Changes to an antibody Fv against ribonuclease P protein component

The target is the ribonuclease P protein component from a Bacteroidales bacterium.

Target sequence: MDFGFPKHEKVCFKKDIDALLESGDVVFRYPLRVLYRNNTGSECHRALFTVPKKSFKRAVVRNLLKRRMREAYRHLKHLLGGEPFCDLMFIYVAKEIKDYGSIFSKMGEILVKIAGSGTKGNDLPAADAAEVL

Starting Fv, with heavy (H:) and light (L:) chains each numbered sequentially: VH: EVQLQESGPSLVKPSQTLSLTCSVTGDSVASDDWSWIRKFPGNKLEYMGYISSSGSTLYHPSLKSRISITRDTSKNQYYLQLNSVTTEDTATYYCARDSGDYWGQGTSVTVSS VL: DIVLTQSPATLSVTPGDSVSLSCRASQSVNGALHWYQQKSHESPRLLIKYADVRSSGIPSRFSGSGSGTDFTLSINSVETEDFGMYFCQQSVQSPLTFGGGTKLEIK

Backbone model:
């Protein structure tokens, strides 16, 4: 299993980020909110990780949380499978610093849900999905 | 260190309501998902349901009409209520953080006349 | 519901043996398969999450493998404290389900 996170698997163009913000579907498992779009025309899944400055003023903390999310994604991204390839924006929405084990487990739940597109056995995410942005 | 502890009656009569409390320390009930699991005689485990960090719930379909999971974030506790119990609800009941990494010690509940 | 079938039901071994426990799902669980140990008079203990990731504090003699429908828990050189029940659990869809368990016992 390849656990790398190379440059071509990163969402980095403003156009693609704006598309996620404007029309992305949402999956929420505290402390993570994820916006995603399928059928992007890319040759692989692509991801972006964010931690709001309003939640954590110190860059060292934001970088720690981003690193935890990226590390979990590297190990779990195979759960997304192949096509359709998607773009994903991971947003850390908690005010406290969650440990890696918690972030890892919630990442797993989210990726299973996204890979199952249309699976109906999830939480009631609408209120939680609208809570941060 | 996260710790969970179940409390409640060990004996309940048929048709009554089973009520259990899980007390959580070392983590906030408001900051994760929390579940109830039971183990029947014969070593069969059943995932009963959870309450999410937002207060939303998900229940096992076979229990949906008689189960309620609630919480009190100010006491850092969450609760199981199972209505109209029968002898088939005799089990050891566990509370757990839903990711499965922390469990209470379990509480044995017998449903008997 | 996704049925998880564990085999064998009982596995009798001598400490030092290496063993494999099987969990087969009735449909794909997409790697969302977890392993628990439960010793007599104890609570379940998470060993492996997402098929092959050891939970914090779990000894390296425990490892997991598999994908889709077929999963294996391996114990390299069983120790006396390893005897007890082992359960698999899927988290891909509701209702979340456990396997029927494998009892690991001393020969």
């Amino acid at each position: 299993m390849d656990f790398g996170f190379p440059k071509h698997e990163k969402v980095c163009f403003k156009k693609d980020i704006d598309a996620l913000l404007e029309s992305g579907d949402v999956v929420f498992r505290y402390p993570l909110r994820v916006l995603y779009r399928n059928n992007t025309g890319s040759e692989c899944h692509r991801a972006l990780f964010t931690v709001p400055k309003k939640s954590f003023k110190r860059a060292v903390v934001r970088n720690l949380l981003k690193r935890r999310m990226r590390e979990a994604y590297r190990h779990l991204k195979h759960l997304l499978g192949g096509e359709p390839f998607c773009d994903l924006m991971f947003i850390y929405v908690a005010k406290e610093i969650k440990d890696y084990g918690s972030i890892f487990s919630k990442m797993g739940e989210i990726l299973v849900k996204i890979a199952g597109s249309g699976t109906k056995g999830n939480d009631l995410p609408a209120a939680d999905a609208a809570e941060v942005l | 260190e996260v710790q969970l502890q179940e409390s409640g009656p060990s004996l309940v009569k048929p048709s009554q309501t089973l009520s259990l409390t899980c007390s959580v320390t070392g983590d906030s009930v408001a900051s994760d998902d929390w579940s109830w699991i039971r183990k029947f005689p014969g070593n069969k485990l059943e995932y009963m349901g959870y309450i999410s960090s937002s207060g939303s719930t998900l229940y096992h379909p076979s229990l949906k009409s008689r189960i309620s999971i609630t919480r009190d974030t100010s006491k850092n506790q969450y609760y199981l209520q199972l209505n109209s119990v029968t002898t088939e609800d005799t089990a050891t009941y566990y509370c757990a953080r839903d990711s499965g990494d922390y469990w209470g010690q379990g509480t044995s509940v017998t449903v008997s006349s | 519901d996704i049925v998880l079938t564990q085999s064998p039901a009982t596995l009798s071994v001598t400490p030092g043996d290496s063993v494999s426990l099987s969990c087969r799902a009735s449909q794909s669980v997409n790697g969302a398969l977890h392993w628990y140990q439960q010793k007599s008079h104890e609570s379940p203990r998470l060993l492996i999450k997402y098929a092959d990731v050891r939970s914090s504090g779990i000894p390296s003699r425990f490892s997991g493998s598999g994908s889709g429908t077929d999963f294996t828990l391996s114990i390299n050189s069983v120790e006396t404290e390893d005897f007890g029940m082992y359960f698999c659990q899927q988290s891909v869809q509701s209702p979340l389900t456990f396997g029927g368990g494998t009892k690991l016992e001393i020969k």

All structures and binding outcomes here are computed predictions, and none has been measured.

Candidate 1. The predicted result for H:S99H is a large setback. In the parent, meaning the best design so far, H:Ser99 of CDR-H3 only grazes Ser105 on a target helix. With histidine, the Fv has no reliable placement on the target. The ring may need more room than the site offers.

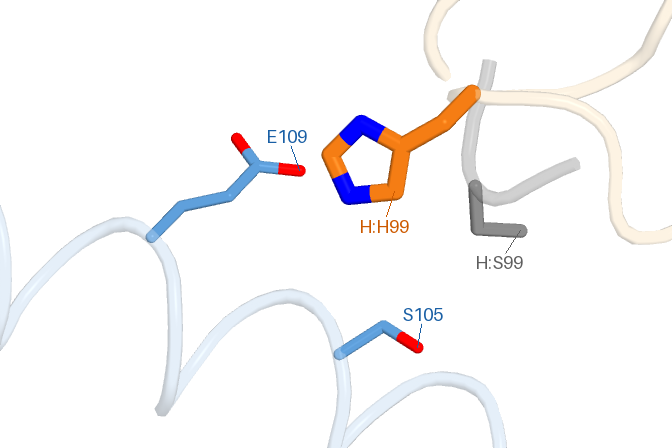
H:S99H overlaid on the parent's pose near target Ser105 and Glu109, with the old side chain gray, the new one orange and target residues blue. Dashes in these pictures mark polar contacts in a single prediction; the text follows the consensus of the predictions, so the two can differ.

Candidate 2. The binder carrying L:N30I is predicted to outperform the parent by a wide margin. In CDR-L1, L:Asn30 hydrogen-bonds to the backbone of target Leu79, whereas isoleucine rests against target Ser117. Elsewhere, H:Arg97 gains a salt bridge to target Asp99 and H:Asp32 a hydrogen bond to target Ser102, although H:Asp27 now approaches the like charge of Asp99. These distant effects suggest that the nonpolar side chain lets the whole Fv settle more favorably. This candidate becomes the parent.

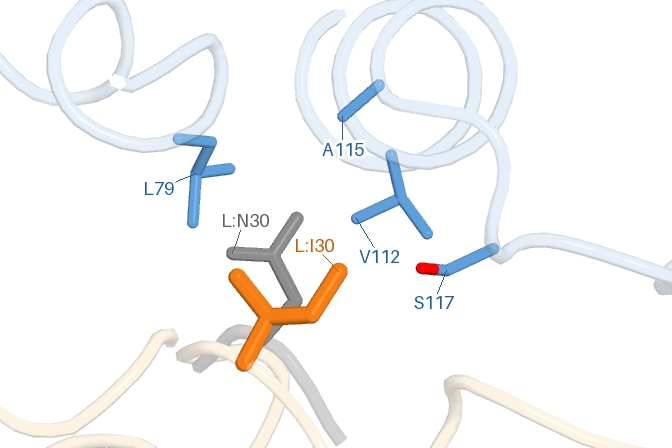
L:N30I with target Leu79, Val112, Ala115 and Ser117.

Candidate 3. H:L58Y is a large loss for predicted binding. H:Leu58 in CDR-H2 has no lasting contact with the target, yet the tyrosine variant yields no trustworthy complex. The contacts do not explain this result, and leucine stays.

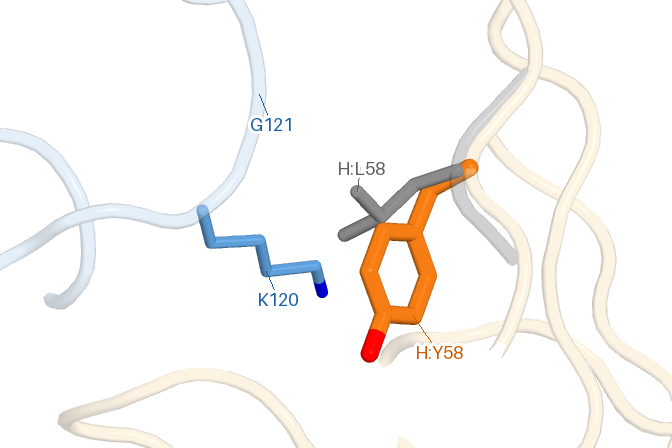
H:L58Y overlaid on the parent's pose, with target Lys120 and Gly121.

Candidate 4. The computed affinity of the H:D33H variant comes out far behind the parent's. H:Asp33 in CDR-H1 forms a salt bridge with target Lys106 while lying close to the negative Glu109 of the same helix. Histidine leaves the binding mode uncertain. Removing the acid should ease the repulsion, but losing the attraction to lysine probably costs more. The change is dropped.

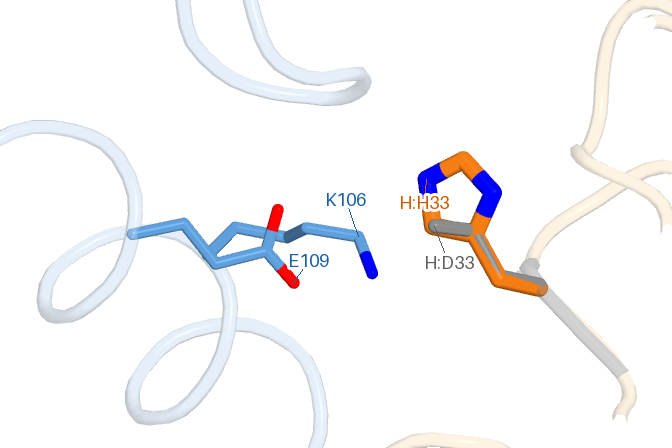
H:D33H overlaid on the parent's pose, with target Lys106 and Glu109.

Candidate 5. With L:K49F and L:V92H together, modelled binding drops sharply. In the parent, framework residue L:Lys49 lies against target Phe104, and L:Val92 in CDR-L3 touches target Ser117 and shares a backbone hydrogen bond with target Thr119. Phenylalanine might seem a natural partner for Phe104, but the variant cannot be placed with confidence. Either change could be responsible, and neither is kept.

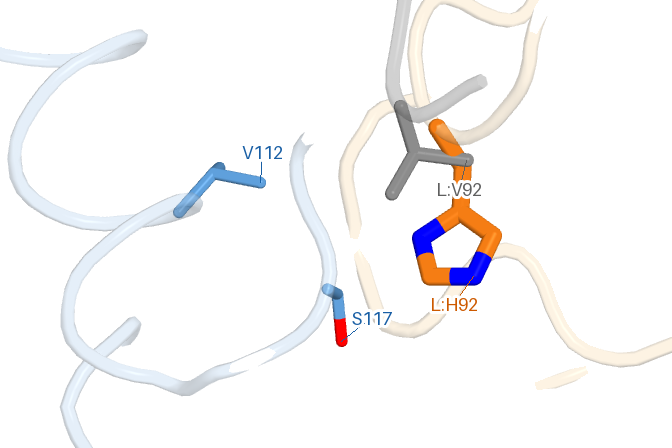
L:V92H overlaid on the parent's pose, with target Val112 and Ser117.

Candidate 6. The L:G31E variant shows much poorer predicted binding. L:Gly31 in CDR-L1 just brushes target Leu79, and with glutamate no dependable arrangement emerges. Glycine may matter because it fits a tight space or permits a backbone shape that other residues resist. It remains in place.

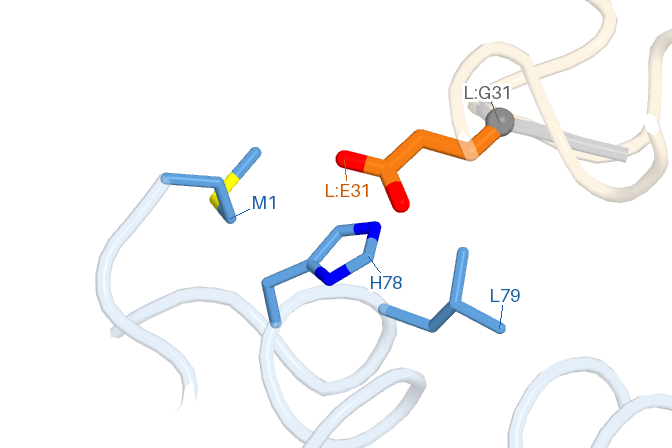
L:G31E overlaid on the parent's pose, with target Met1, His78 and Leu79.

Candidate 7. For L:Y50H, the prediction is a major setback. L:Tyr50 in CDR-L2 nestles against the target's helical residues Leu76, Leu79, Phe104 and Gly108, and hydrogen-bonds to the backbone of target Glu109. The histidine variant has no well-defined position. A smaller, more polar ring probably cannot both cover this hydrophobic patch and reach the backbone, so tyrosine looks better suited and stays.

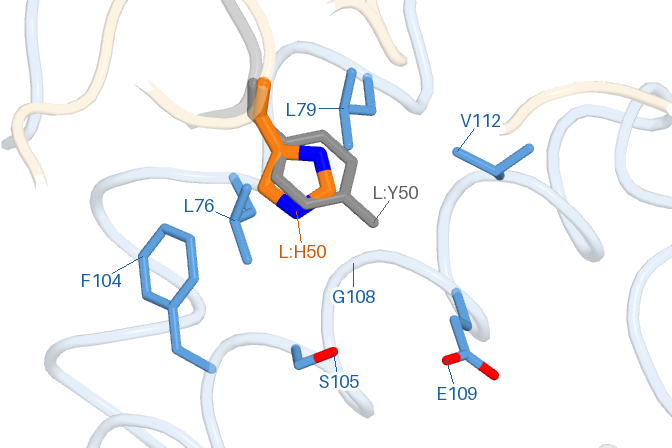
L:Y50H overlaid on the parent's pose, with target residues including Leu76, Leu79, Phe104, Gly108 and Glu109.

Candidate 8. The binder carrying H:D32E and L:S94D underperforms the parent in predicted binding. H:Asp32 in CDR-H1 forms salt bridges with target Lys98 and Lys106 and a hydrogen bond with target Ser102. The longer glutamate keeps Lys98 and Ser102 but loses Lys106, and H:Asp27 loses its own bridge to Lys98. In CDR-L3, L:Ser94 has a backbone hydrogen bond to target Thr119, whereas aspartate makes no stable contact. Both sites give something up, so the cost cannot be assigned to either. The parent stands.

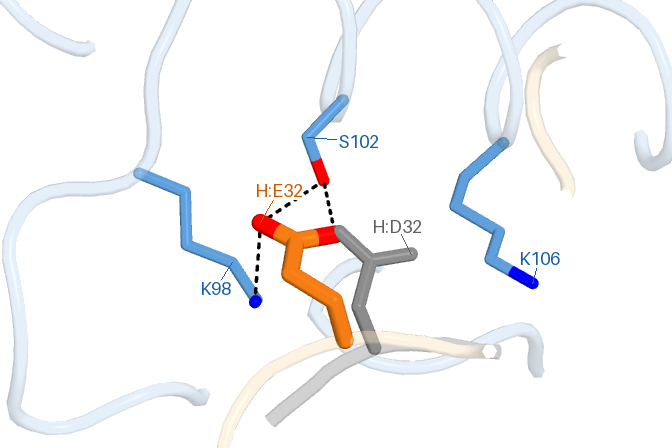
H:D32E with target Lys98, Ser102 and Lys106.

Candidate 9. The pairing of L:G31K with L:S94D is a heavy loss for computed binding. Lysine leans on target His78, where glycine only skimmed target Leu79, while L:Asp94 trades the backbone hydrogen bond to target Thr119 for a faint touch. The effects are not separable, but together with candidate 6 the result fits a site at L:31 that dislikes long side chains of either charge. Both changes are discarded.

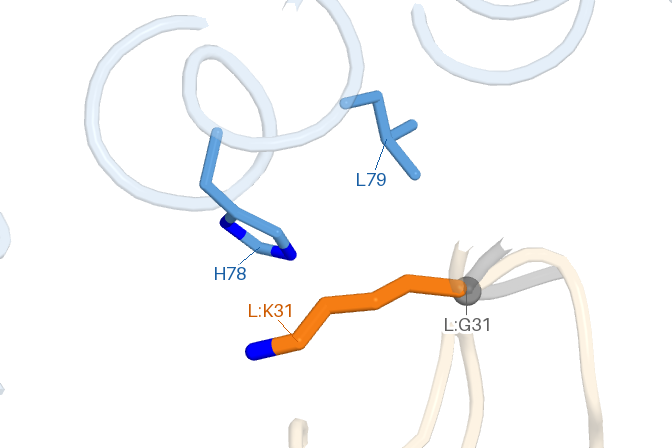
L:G31K with target His78 and Leu79.

Candidate 10. The predicted affinity of the variant with H:D33W and L:S94Q falls far behind the parent's. Tryptophan removes the charge that pairs H:Asp33 with target Lys106, glutamine replaces the serine beside target Thr119, and no convincing complex results. This agrees with candidate 4 in suggesting that the acid matters, though the light-chain change may contribute. Neither is carried forward.

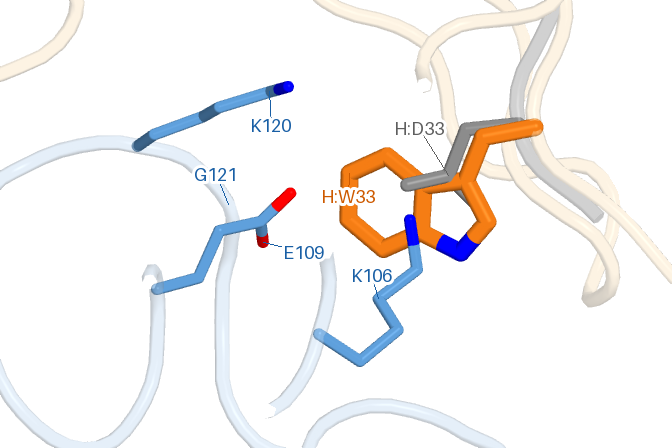
H:D33W overlaid on the parent's pose, with target Lys106, Glu109, Lys120 and Gly121.

Candidate 11. With H:S53Y and L:D52N, modelled binding rises. At H:53 in CDR-H2, both serine and tyrosine lie against target Tyr30, and the ring plausibly offers it more surface. At L:52 in CDR-L2, the charge disappears while the glancing contacts with target Met1 and His78 persist. The gain comes even though H:Asp27 loses its salt bridge to target Lys98 and H:Ser31 its hydrogen bond to target Glu96. The contacts do not settle which change helps, and both enter the new parent.

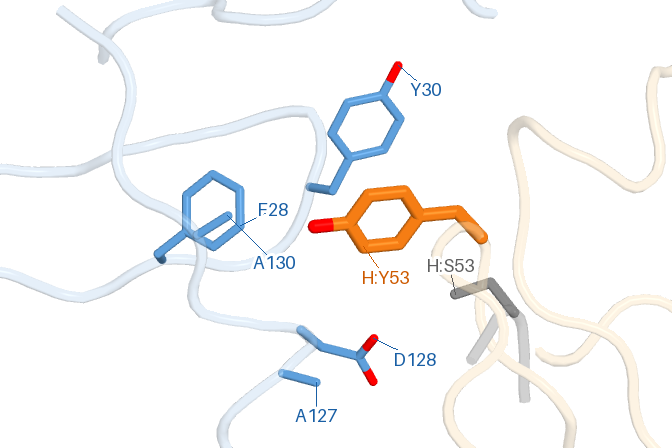
H:S53Y with target Phe28, Tyr30, Ala127, Asp128 and Ala130.

Candidate 12. The variant with H:S52D and H:D98Q shows better predicted binding. H:Asp98 in CDR-H3 sits near the like charge of target Glu109, whereas neutral glutamine avoids that repulsion and hydrogen-bonds to target Lys106. H:Asp27 also regains its bridge to target Lys98, and H:Ser31 gains hydrogen bonds to target Glu96 and Lys98. Position H:52 in CDR-H2 has no persistent contact before or after. Glutamine offers the readier explanation, but it is not tested alone. Both changes pass into the parent.

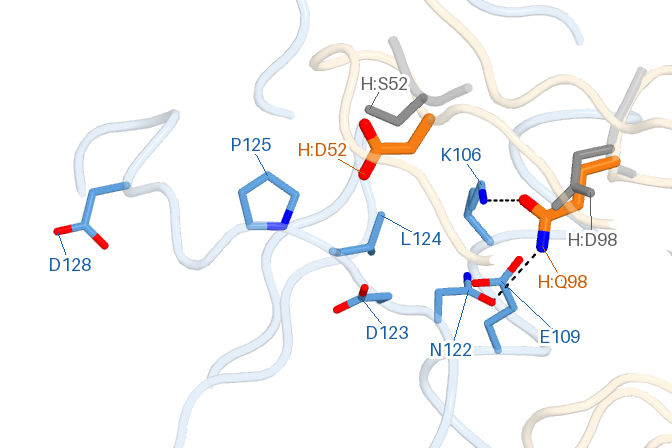
H:D98Q and H:S52D with target residues including Lys106, Glu109, Asp123 and Leu124.

Candidate 13. H:D32Q amounts to a predicted setback. In the current parent, H:Asp32 holds target Lys98 by a salt bridge and target Ser102 by a hydrogen bond, and glutamine only brushes them. The links from H:Asp27 to target Lys98 and from H:Ser31 to target Glu96 also vanish, which apparently outweighs relief of the repulsion between H:Asp101 and target Asp99. With candidate 8, this suggests that both charge and short length count here. Aspartate is retained.

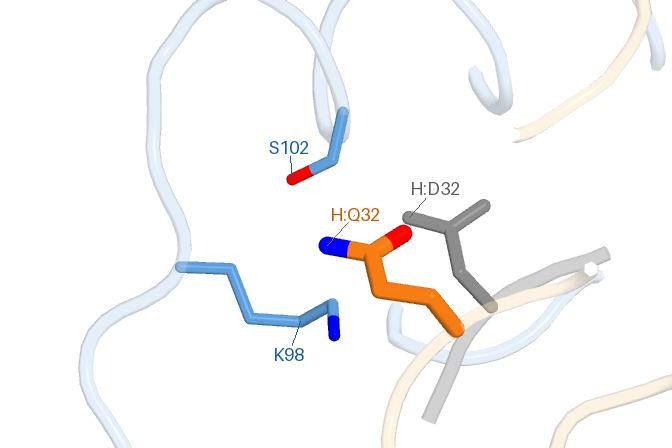
H:D32Q with target Lys98 and Ser102.

Candidate 14. The binder carrying H:Y50W and H:Y53F roughly matches the parent in computed binding. In CDR-H2, H:Tyr50 has no consistent contact, while tryptophan reaches target Leu124. At H:53, phenylalanine lies against target Phe28 and Tyr30 just as tyrosine does. The hydroxyl there therefore seems dispensable, unless the two changes offset each other. The parent is kept.

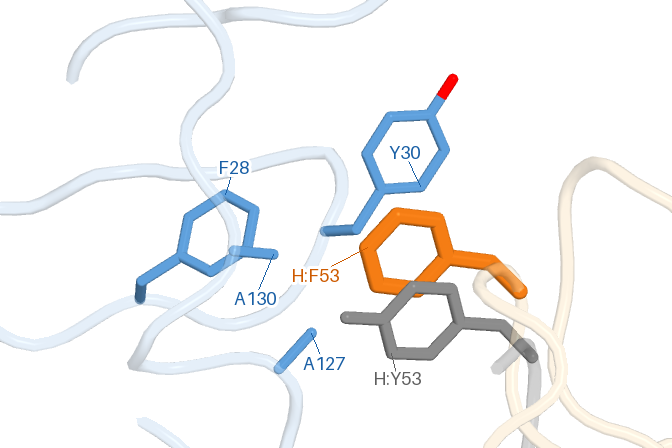
H:Y53F with target Phe28, Tyr30, Ala127 and Ala130.

The best design overall is candidate 12, which carries L:N30I, L:D52N, H:S52D, H:S53Y and H:D98Q. Its interface is modelled with confidence, and it is predicted to bind far better than the starting Fv.

Final sequence: VH: EVQLQESGPSLVKPSQTLSLTCSVTGDSVASDDWSWIRKFPGNKLEYMGYIDYSGSTLYHPSLKSRISITRDTSKNQYYLQLNSVTTEDTATYYCARQSGDYWGQGTSVTVSS VL: DIVLTQSPATLSVTPGDSVSLSCRASQSVIGALHWYQQKSHESPRLLIKYANVRSSGIPSRFSGSGSGTDFTLSINSVETEDFGMYFCQQSVQSPLTFGGGTKLEIK

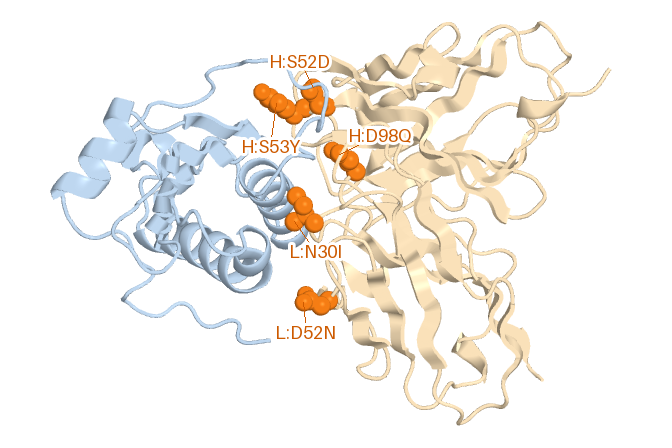
The final complex, with the target pale blue, the binder pale orange and side chains that differ from the start as orange spheres.

Against this target, the predictions favor a mostly polar heavy-chain surface with well-placed charges. Short acids at H:32 and H:33 pair with target Lys98 and Lys106, supported by H:Asp27 and the hydrogen bonds of H:Ser31, while H:Arg97 meets target Asp99. Near target Glu109, a neutral amide at H:98 appears preferable to another acid, and an aromatic ring at H:53 appears to suit target Phe28 and Tyr30, though both inferences rest on paired changes.

On the light chain, the predictions favor nonpolar packing against the target helices. L:Tyr50 covers the patch around target Leu76, Leu79 and Phe104, with L:Lys49 and L:Val53 also against Phe104. L:Ala32 and L:Val92 meet target Val112, and isoleucine at L:30, the only change shown to help on its own, ends up against target Ala115. The predictions disfavor replacing the aspartates at H:32 and H:33, putting histidine at L:50, or adding bulk at L:Gly31, H:Ser99 and H:Leu58, where sparse contact does not mean freedom to change.